The starting design is a 64-residue helical minibinder that lies with its second and third helices against a glutaredoxin-like protein from Candida. The structures and binding effects described here, however plausible, are all computed, and none has been measured.

Target sequence: MQESSSDNMISMLTLKTITRGICNQARFKSTVSLKFFTKANCMLCTNANEILQQAISSPTVDQINLDLTKIDIMDPKNKEWFDKYCYDAPVLHIESPQDKVLKKHMHYFDKKQLVKDFQELESRNEST

Starting binder sequence: GKERAEKLLEKMKKDLKELAKKYKSREVVAAAFDYYYELFTQEEQEEYYDEIKEILREVEKLLQ

In silico complex, binder last:
């Protein structure tokens, strides 16, 4: 029963190191889900994607986990999305998984409004 | 201006209805819609939003 102070000292140092690591990683925020419905040979889609990438790269949302999925509505496996959005592409869904809130943008994206929506949905994920 | 946009709406409506009847293909109609839609300015697309949606509703009935 002499697993004495040296074992306690190693355990305390290990805990301190783990605690520092956890604190450094505690800056990650909850995930905001992005689905971008797009198609090839679509000038509106190309322009909207450029604005979307600028919004995602904005310093004001660096701390938000943005999970982007691009959905090609012309792919046969995405027929249900084609039937829904064939006249509306590009379409962007901004979702909070916890709050079931959906923000939808179509045709023309505005960088400032996208950033605002990212921040709003992140805030709702964190609110009590 | 307004006269040009209204003529464009009528041409789009006519052509989409003809394509819907002839081909019975949403893919064909959607491709043609993209062509006409991009001829409107963004302001015109917003101003005539309800009219464009009604044209698409009518065209979708022809695809049934």
């Amino acid at each position: 029963m002499q697993e004495s102070s040296s074992d306690n000292m190693i355990s305390m140092l290990t805990l301190k190191t783990i605690t520092r690591g956890i604190c450094n990683q505690a800056r990650f925020k909850s995930t905001v889900s992005l689905k971008f419905f797009t198609k090839a040979n679509c000038m509106l889609c190309t322009n909207a994607n450029e604005i979307l990438q600028q919004a995602i790269s904005s310093p004001t949302v660096d701390q938000i986990n943005l999970d982007l999925t691009k959905i090609d509505i012309m792919d046969p496996k995405n027929k249900e999305w084609f039937d829904k959005y064939c006249y509306d592409a590009p379409v962007l869904h901004i979702e909070s998984p916890q709050d079931k809130v959906l923000k939808k943008h179509m045709h023309y994206f505005d960088k400032k409004q996208l950033v605002k929506d990212f921040q709003e949905l992140e805030s709702r994920n964190e609110s009590t | 201006g307004k006269e040009r946009a209204e003529k464009l709406l009528e041409k789009m409506k006519k052509d989409l209805k003809e394509l819907a009847k002839k081909y019975k293909s949403r893919e064909v109609v959607a491709a043609a819609f993209d062509y006409y839609y991009e001829l409107f300015t963004q302001e015109e697309q917003e101003e005539y939003y309800d009219e464009i949606k009604e044209i698409l509703r009518e065209v979708e009935k022809l695809l049934q």

The binder's Val29, Ala30, Phe33, Leu56 and Glu60 gather around Tyr87, in a loop of the target. At one end, its Arg26 and Glu27 meet the target's helical Phe82. At the other, its Tyr37, Glu38, Gln42 and Gln45 cover the target's Leu44, His107 and Tyr108. Salt bridges join the binder's Arg26, Asp34 and Lys53 to the target's Asp83, Lys39 and Asp88, respectively. Every change is made in the binder, on the best design so far, which I call the template.

The first step is Glu27Lys with Gln45His. Glu27, in helix 2, rests on the target's Phe82, while Gln45, in helix 3, lies against the target's Tyr108 and hydrogen-bonds to it. The pair is predicted to be beneficial and becomes the template. Lys27 and His45 keep these same contacts. Lysine may suit the neighbourhood of the target's Asp83, and a histidine ring may sit well against tyrosine, but neither change can be credited alone.

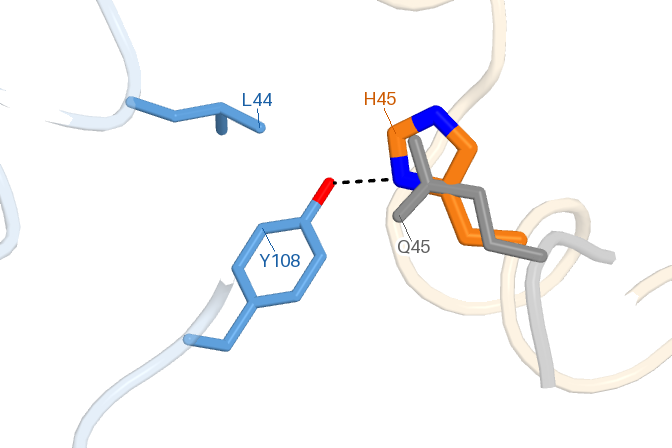
Gln45His beside the target's Leu44 and Tyr108, with the old side chain gray, the new one orange and target residues blue. In every panel, a dashed line is a polar contact in that particular model; the text counts only contacts that most of the models share.

Next come Lys11Glu in helix 1 and Glu54Ala in helix 3, neither at a position in steady contact with the target. The predicted effect is neutral, so the template stands. The new residues also stay clear of the target, which probably explains why even a charge reversal passes unnoticed.

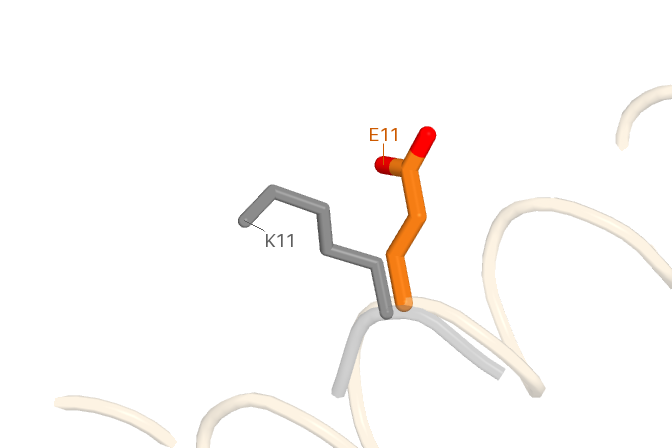
Lys11Glu, with no target residue near enough to draw.

Tyr35Lys replaces a helix 2 residue with no lasting target contact, and Lys53Arg alters the helix 3 partner of the target's Asp88. Together they are predicted to be tolerated, without gain, and are not kept. Lys35 makes no regular contact. Arg53 preserves the salt bridge and adds a hydrogen bond to the backbone of the target's Tyr87, so either positive side chain seems to serve.

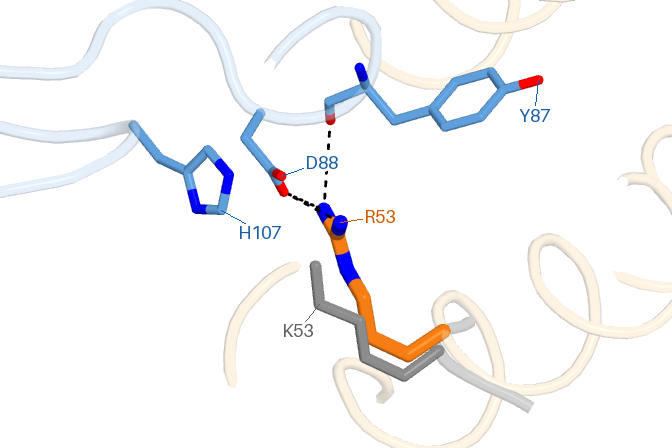
Lys53Arg with the target's Tyr87, Asp88 and His107.

The following step combines Glu38Gln and Leu56Asn. In the template, Glu38 lies against the target's Met43 and hydrogen-bonds to its backbone, while Leu56 leans on the target's Tyr87. This is predicted to diminish binding. Gln38 loses hold of the target, and although Asn56 still meets Tyr87, the binder's Ala30 no longer does. A neutral amide may accept the backbone hydrogen bond less well than a carboxylate, and asparagine is a poorer match than leucine for an aromatic ring.

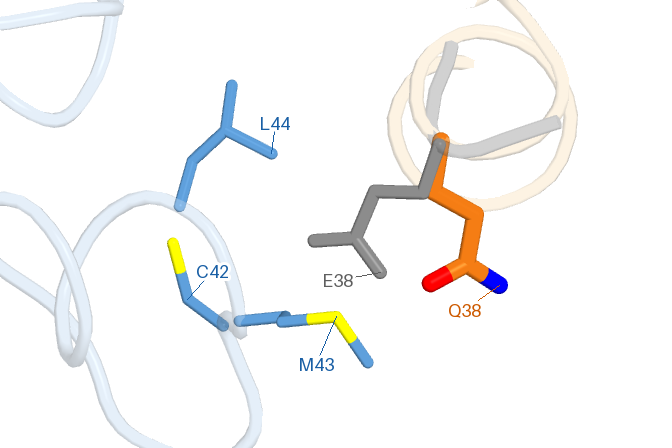
Glu38Gln near the target's Cys42, Met43 and Leu44.

Gln42Asn and His45Ile change the helix 3 residues that lie on the target's Tyr108, the histidine also hydrogen-bonding to it. The variant is predicted to be strongly deleterious. It has no reliable placement on the target, so its contacts cannot be read. Asparagine may be too short, and isoleucine cannot supply a side-chain hydrogen bond.

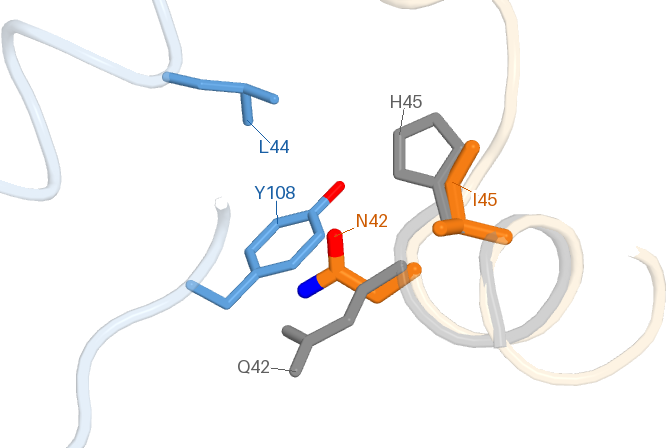
His45Ile and Gln42Asn overlaid on the template's pose, with the target's Leu44 and Tyr108.

With Glu38Arg and Lys53Leu, the residues in question are those that engage the target's Met43 backbone and Asp88. Binding is predicted to diminish sharply, and the model cannot settle on a complex. A plausible reading is that reversing one charge and removing the other disrupts polar anchors on separate target loops.

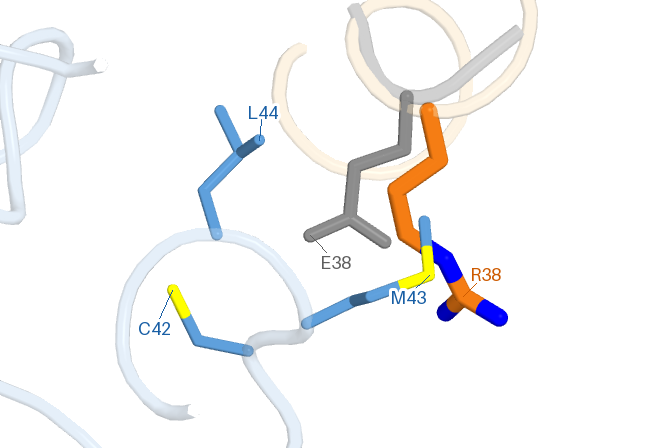
Glu38Arg on the template's pose, next to the target's Cys42, Met43 and Leu44.

Val29Tyr enlarges a residue that touches the target's Tyr87, and Glu38Asp shortens the one bonded to the target's Met43 backbone. These changes are predicted to be very damaging, leaving the binder's position uncertain. Tyrosine may crowd Tyr87, or aspartate may fall short of the backbone despite keeping the charge.

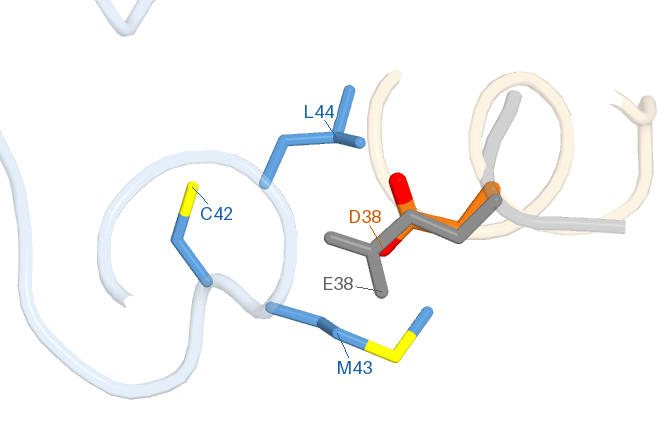
Glu38Asp superimposed on the template's pose, with the target's Cys42, Met43 and Leu44.

Then come Arg26Ser and Ala30Leu, both in helix 2. Arg26 lies across the target's Phe82 and Cys86 and pairs with its Asp83, though it is also near the like-charged Lys79. Ala30 sits against the target's Tyr87. The prediction is heavily deleterious, with no trustworthy docking. Serine offers neither arginine's reach nor its charge, and leucine may not fit where alanine does.

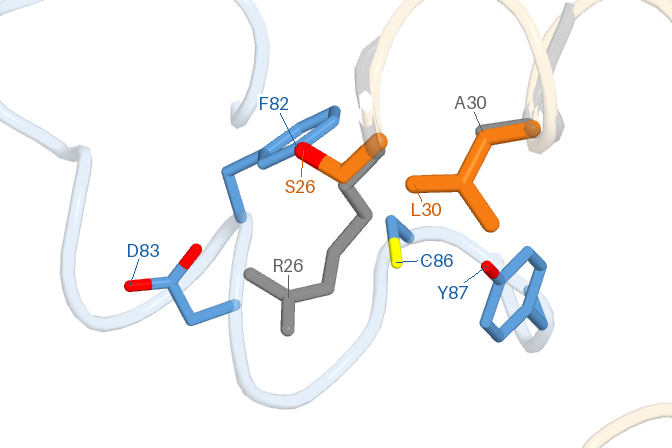
Arg26Ser and Ala30Leu laid onto the template's pose, with the target's Phe82, Asp83, Cys86 and Tyr87.

Gln42Met and Lys53Tyr substitute the helix 3 residues that touch the target's Tyr108 and pair with its Asp88. They are predicted to diminish binding greatly, and no dependable complex emerges. As with leucine earlier, position 53 loses its positive charge, which may be the common cause, though each loss comes with a second change.

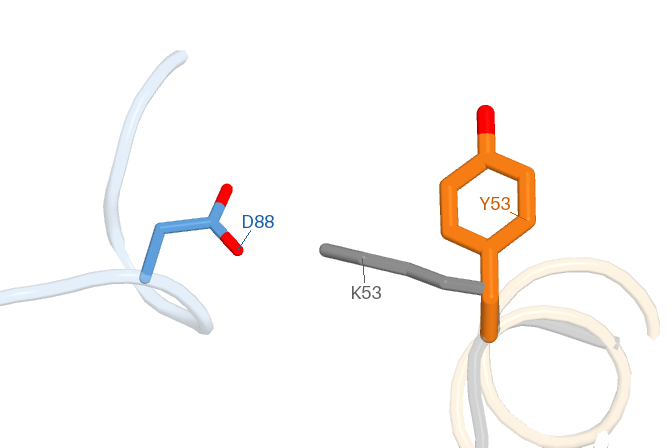
Lys53Tyr on the template's pose, beside the target's Asp88.

Arg26Leu and Asp34Ile put hydrophobic side chains in place of the partners of the target's Asp83 and Lys39. The combination is predicted to be severely damaging. The binding mode becomes uncertain, probably because neither replacement can form a salt bridge, leaving those target charges beside greasy groups.

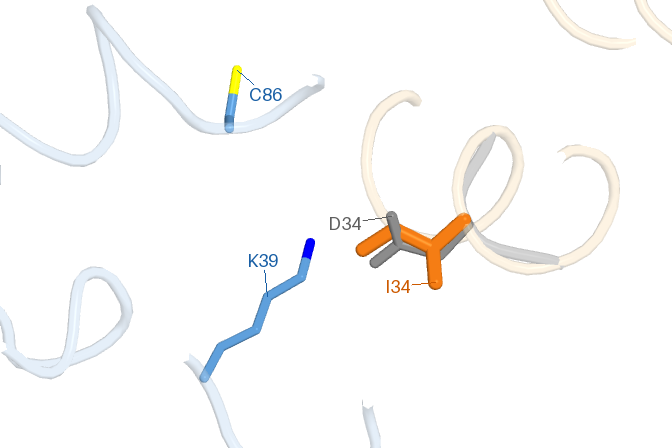
Asp34Ile overlaid on the template's pose, with the target's Lys39 and Cys86.

Tyr35Lys returns, now with Tyr37Met. Tyr35 has no steady partner, whereas Tyr37, near the end of helix 2, rests on the target's Leu44 and His107. This step is predicted to boost binding substantially and gives the new template. Lys35 just grazes the target's Asn41, and Met37 only brushes its Leu44 and Tyr108. The gains appear elsewhere: the binder's Lys27 now reaches the target's Met74, and its His45 reaches His107.

Perhaps replacing a rigid ring with a flexible chain lets the whole binder settle better. The earlier neutral result with Tyr35Lys points toward Met37, but that variant also carried Lys53Arg, so the attribution is tentative.

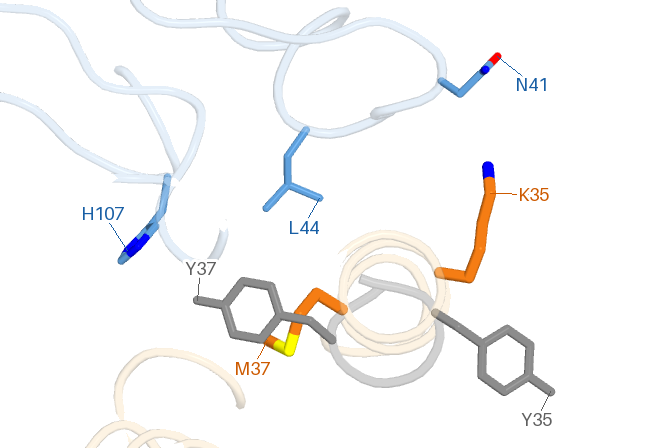
Tyr37Met and Tyr35Lys with the target's Asn41, Leu44 and His107.

On this template, Asp34Glu lengthens the partner of the target's Lys39, and Phe40Leu alters a binder loop residue that only skims the target's Tyr108. Both look mild, yet they are predicted to be highly deleterious, and the binder has no convincing placement. The salt bridge may need aspartate's exact length, or Phe40 may support the turn between the helices.

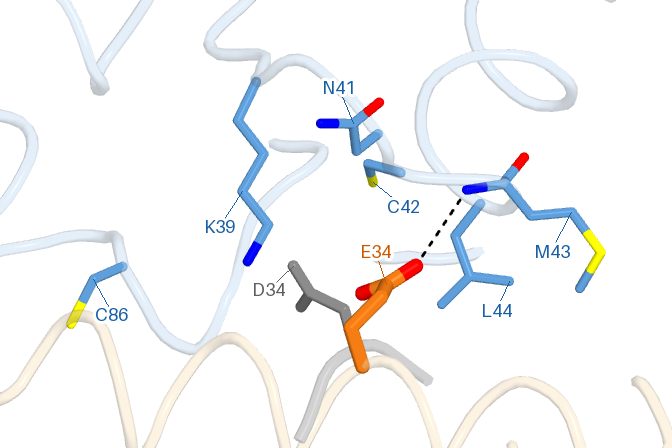
Asp34Glu among the target's Lys39, Asn41, Cys42, Met43, Leu44 and Cys86.

Met12Phe changes a helix 1 residue away from the interface, and Phe33Leu changes one that presses on the target's Tyr87. The outcome is predicted to be neutral, and neither is carried forward. Phe12 stays off the target, Leu33 still meets Tyr87, and the binder's Met37 sits more firmly on the target's Leu44. Position 33 apparently does not need an aromatic ring to cover the tyrosine.

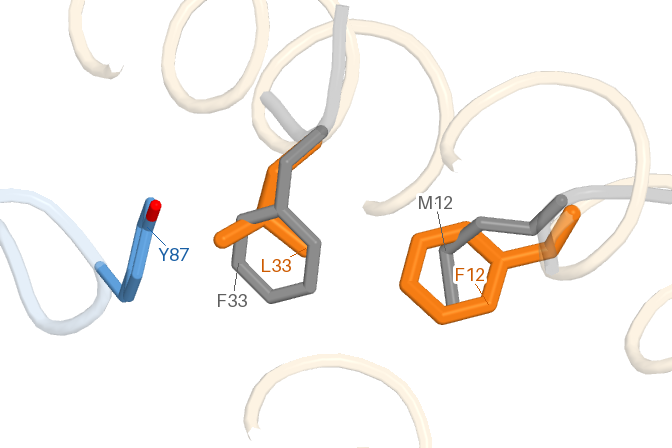
Phe33Leu and Met12Phe, with the target's Tyr87.

In the next step, Arg26Tyr replaces the residue spanning the target's Phe82, Asp83 and Cys86, and Glu38Leu the one lying on its Met43. A large drop in binding is predicted, with no well-defined complex. Both new side chains could offer nonpolar surface, but that seems a poor trade for the charged groups they displace.

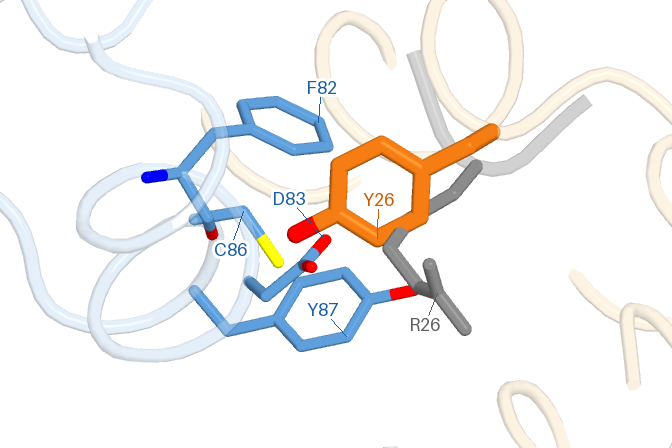
Arg26Tyr on the template's pose, with the target's Phe82, Asp83, Cys86 and Tyr87.

Lys21Arg in helix 1 and Glu46Asp in helix 3 keep the charges of residues that have no stable target contact. They are predicted to be tolerated but bring no benefit, so the template is unchanged. Neither new residue engages the target. The neighbouring His45 loses its hydrogen bond to the target's Tyr108, which suggests that this bond alone is not decisive.

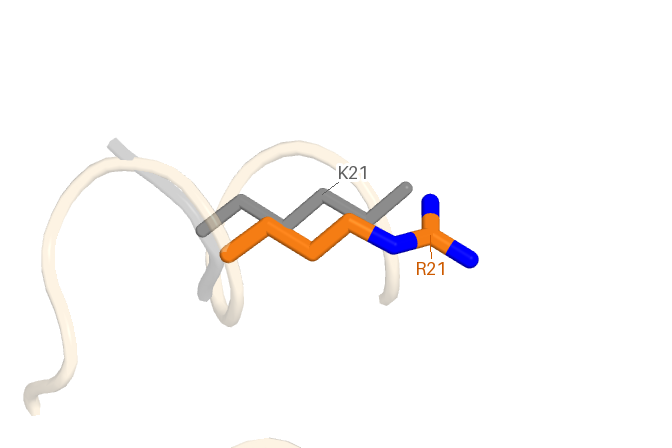
Lys21Arg, with no target residue within drawing range.

Arg26Trp again replaces the partner of the target's Asp83, while Thr41Tyr enlarges a binder loop residue in glancing contact with the target's Tyr108. The pair is predicted to be very damaging, and the docking is unreliable. Serine, leucine, tyrosine and tryptophan at position 26 all lack the positive charge and all appear in strongly disfavored variants, though always with another change.

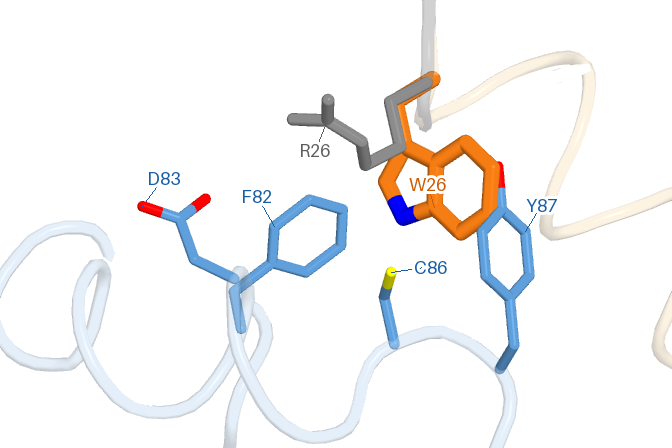
Arg26Trp superimposed on the template's pose, with the target's Phe82, Asp83, Cys86 and Tyr87.

Lys27Glu and His45Gln restore the starting residues at these positions. Lys27 currently touches the target's Met74 and Phe82, and His45 touches its His107 and Tyr108, hydrogen-bonding to the latter. The reversal is predicted to diminish binding markedly. Glu27 and Gln45 keep the Phe82 and Tyr108 interactions, but the Met74 and His107 contacts disappear, and the binder's Arg26 is again close to the target's positive Lys79. The wider reach of lysine and histidine probably matters, although their shares remain unresolved.

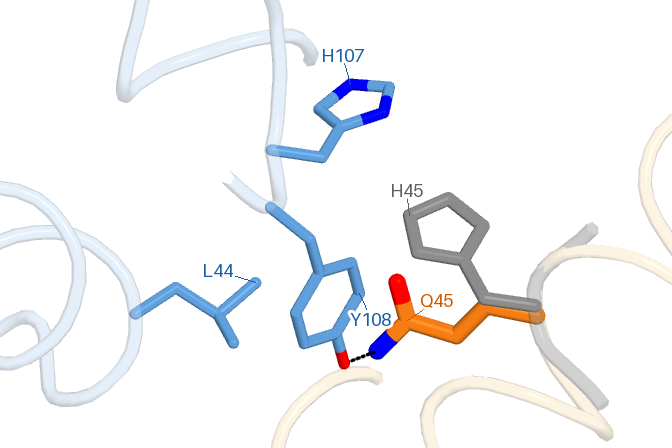
His45Gln with the target's Leu44, His107 and Tyr108.

Val29Ile adds a methyl group to a residue on the target's Tyr87, and Met37Tyr puts the ring back where methionine lightly touches the target's Leu44 and Tyr108. This is predicted to be strongly deleterious. Ile29 still meets Tyr87, and Tyr37 contacts Leu44 and His107, even hydrogen-bonding to the histidine, but the binder's His45 loses His107. Tyrosine may make its own contacts at the expense of the overall fit, though isoleucine could contribute to the loss.

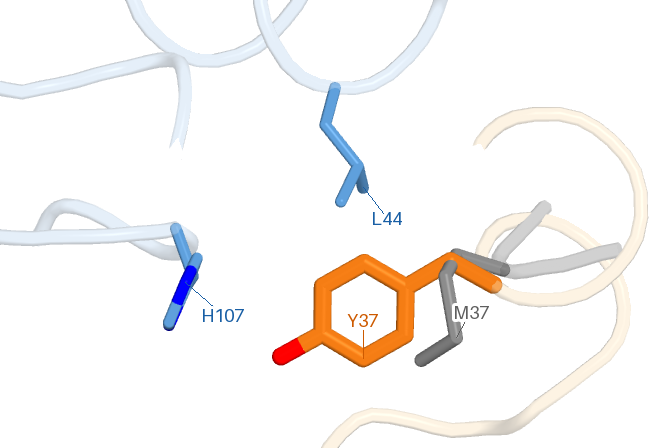
Met37Tyr beside the target's Leu44 and His107.

Met37Phe tries a ring without the hydroxyl at that same lightly touching position, alongside Gln42Arg, where glutamine lies on the target's Tyr108. The changes are predicted to be damaging, and the template stays. Phe37 rests on the target's Leu44, and Arg42 remains on Tyr108, so the contacts do not explain the loss. It is consistent with a ring being unwelcome at 37, but arginine may be responsible.

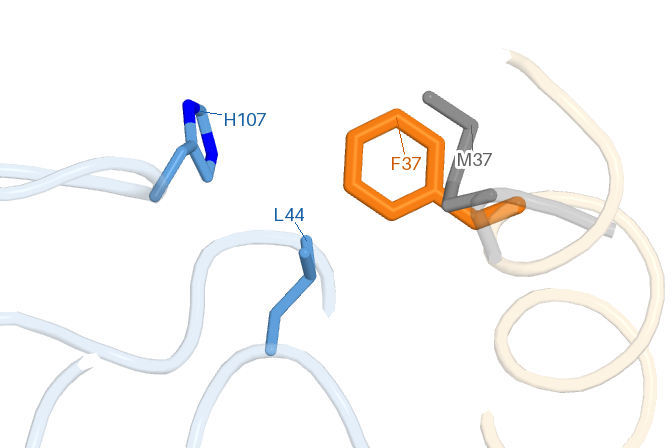
Met37Phe next to the target's Leu44 and His107.

The best design overall therefore carries Glu27Lys, Tyr35Lys, Tyr37Met and Gln45His. It is predicted to be much more advantageous for binding than the start, and its interface is modelled with confidence.

Final binder sequence: GKERAEKLLEKMKKDLKELAKKYKSRKVVAAAFDKYMELFTQEEHEEYYDEIKEILREVEKLLQ

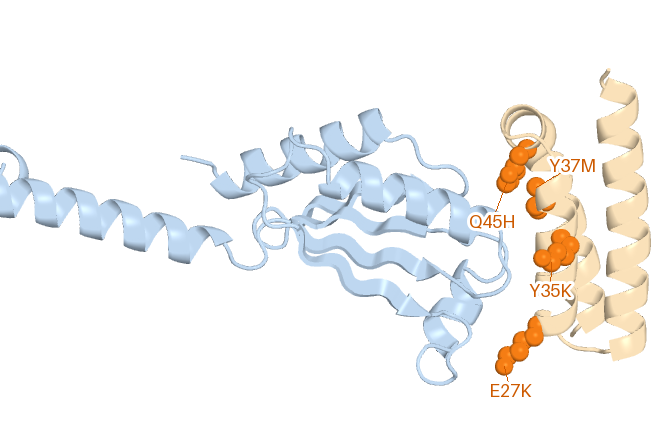
The whole final complex, with the target pale blue, the binder pale orange and the side chains that differ from the start as orange spheres.

For this target, the predictions favor a snug, mostly nonpolar pocket around its Tyr87: valine and alanine at binder positions 29 and 30, phenylalanine or leucine at 33, and leucine at 56, with Glu60 supplying a hydrogen bond. Around that pocket they favor matched charges: arginine at 26 for the target's Asp83, aspartate at 34 for its Lys39, and lysine or arginine at 53 for its Asp88. Glutamate is preferred at 38, against the target's Met43.

At the edges, the predictions favor lysine at binder position 27, reaching the target's Met74 and Phe82, and Gln42 and His45 on its Tyr108, with the histidine also meeting His107. Flexible methionine at 37, introduced together with Lys35, fares better than a ring. The binder positions tried away from the interface seem to matter little. Since every change was tested in a pair, the cautions are inferences: avoid removing or reversing the interface charges, altering the length of the acids at 34 and 38, enlarging 29 or 30, or placing an aromatic side chain at 37 just because it makes more contact.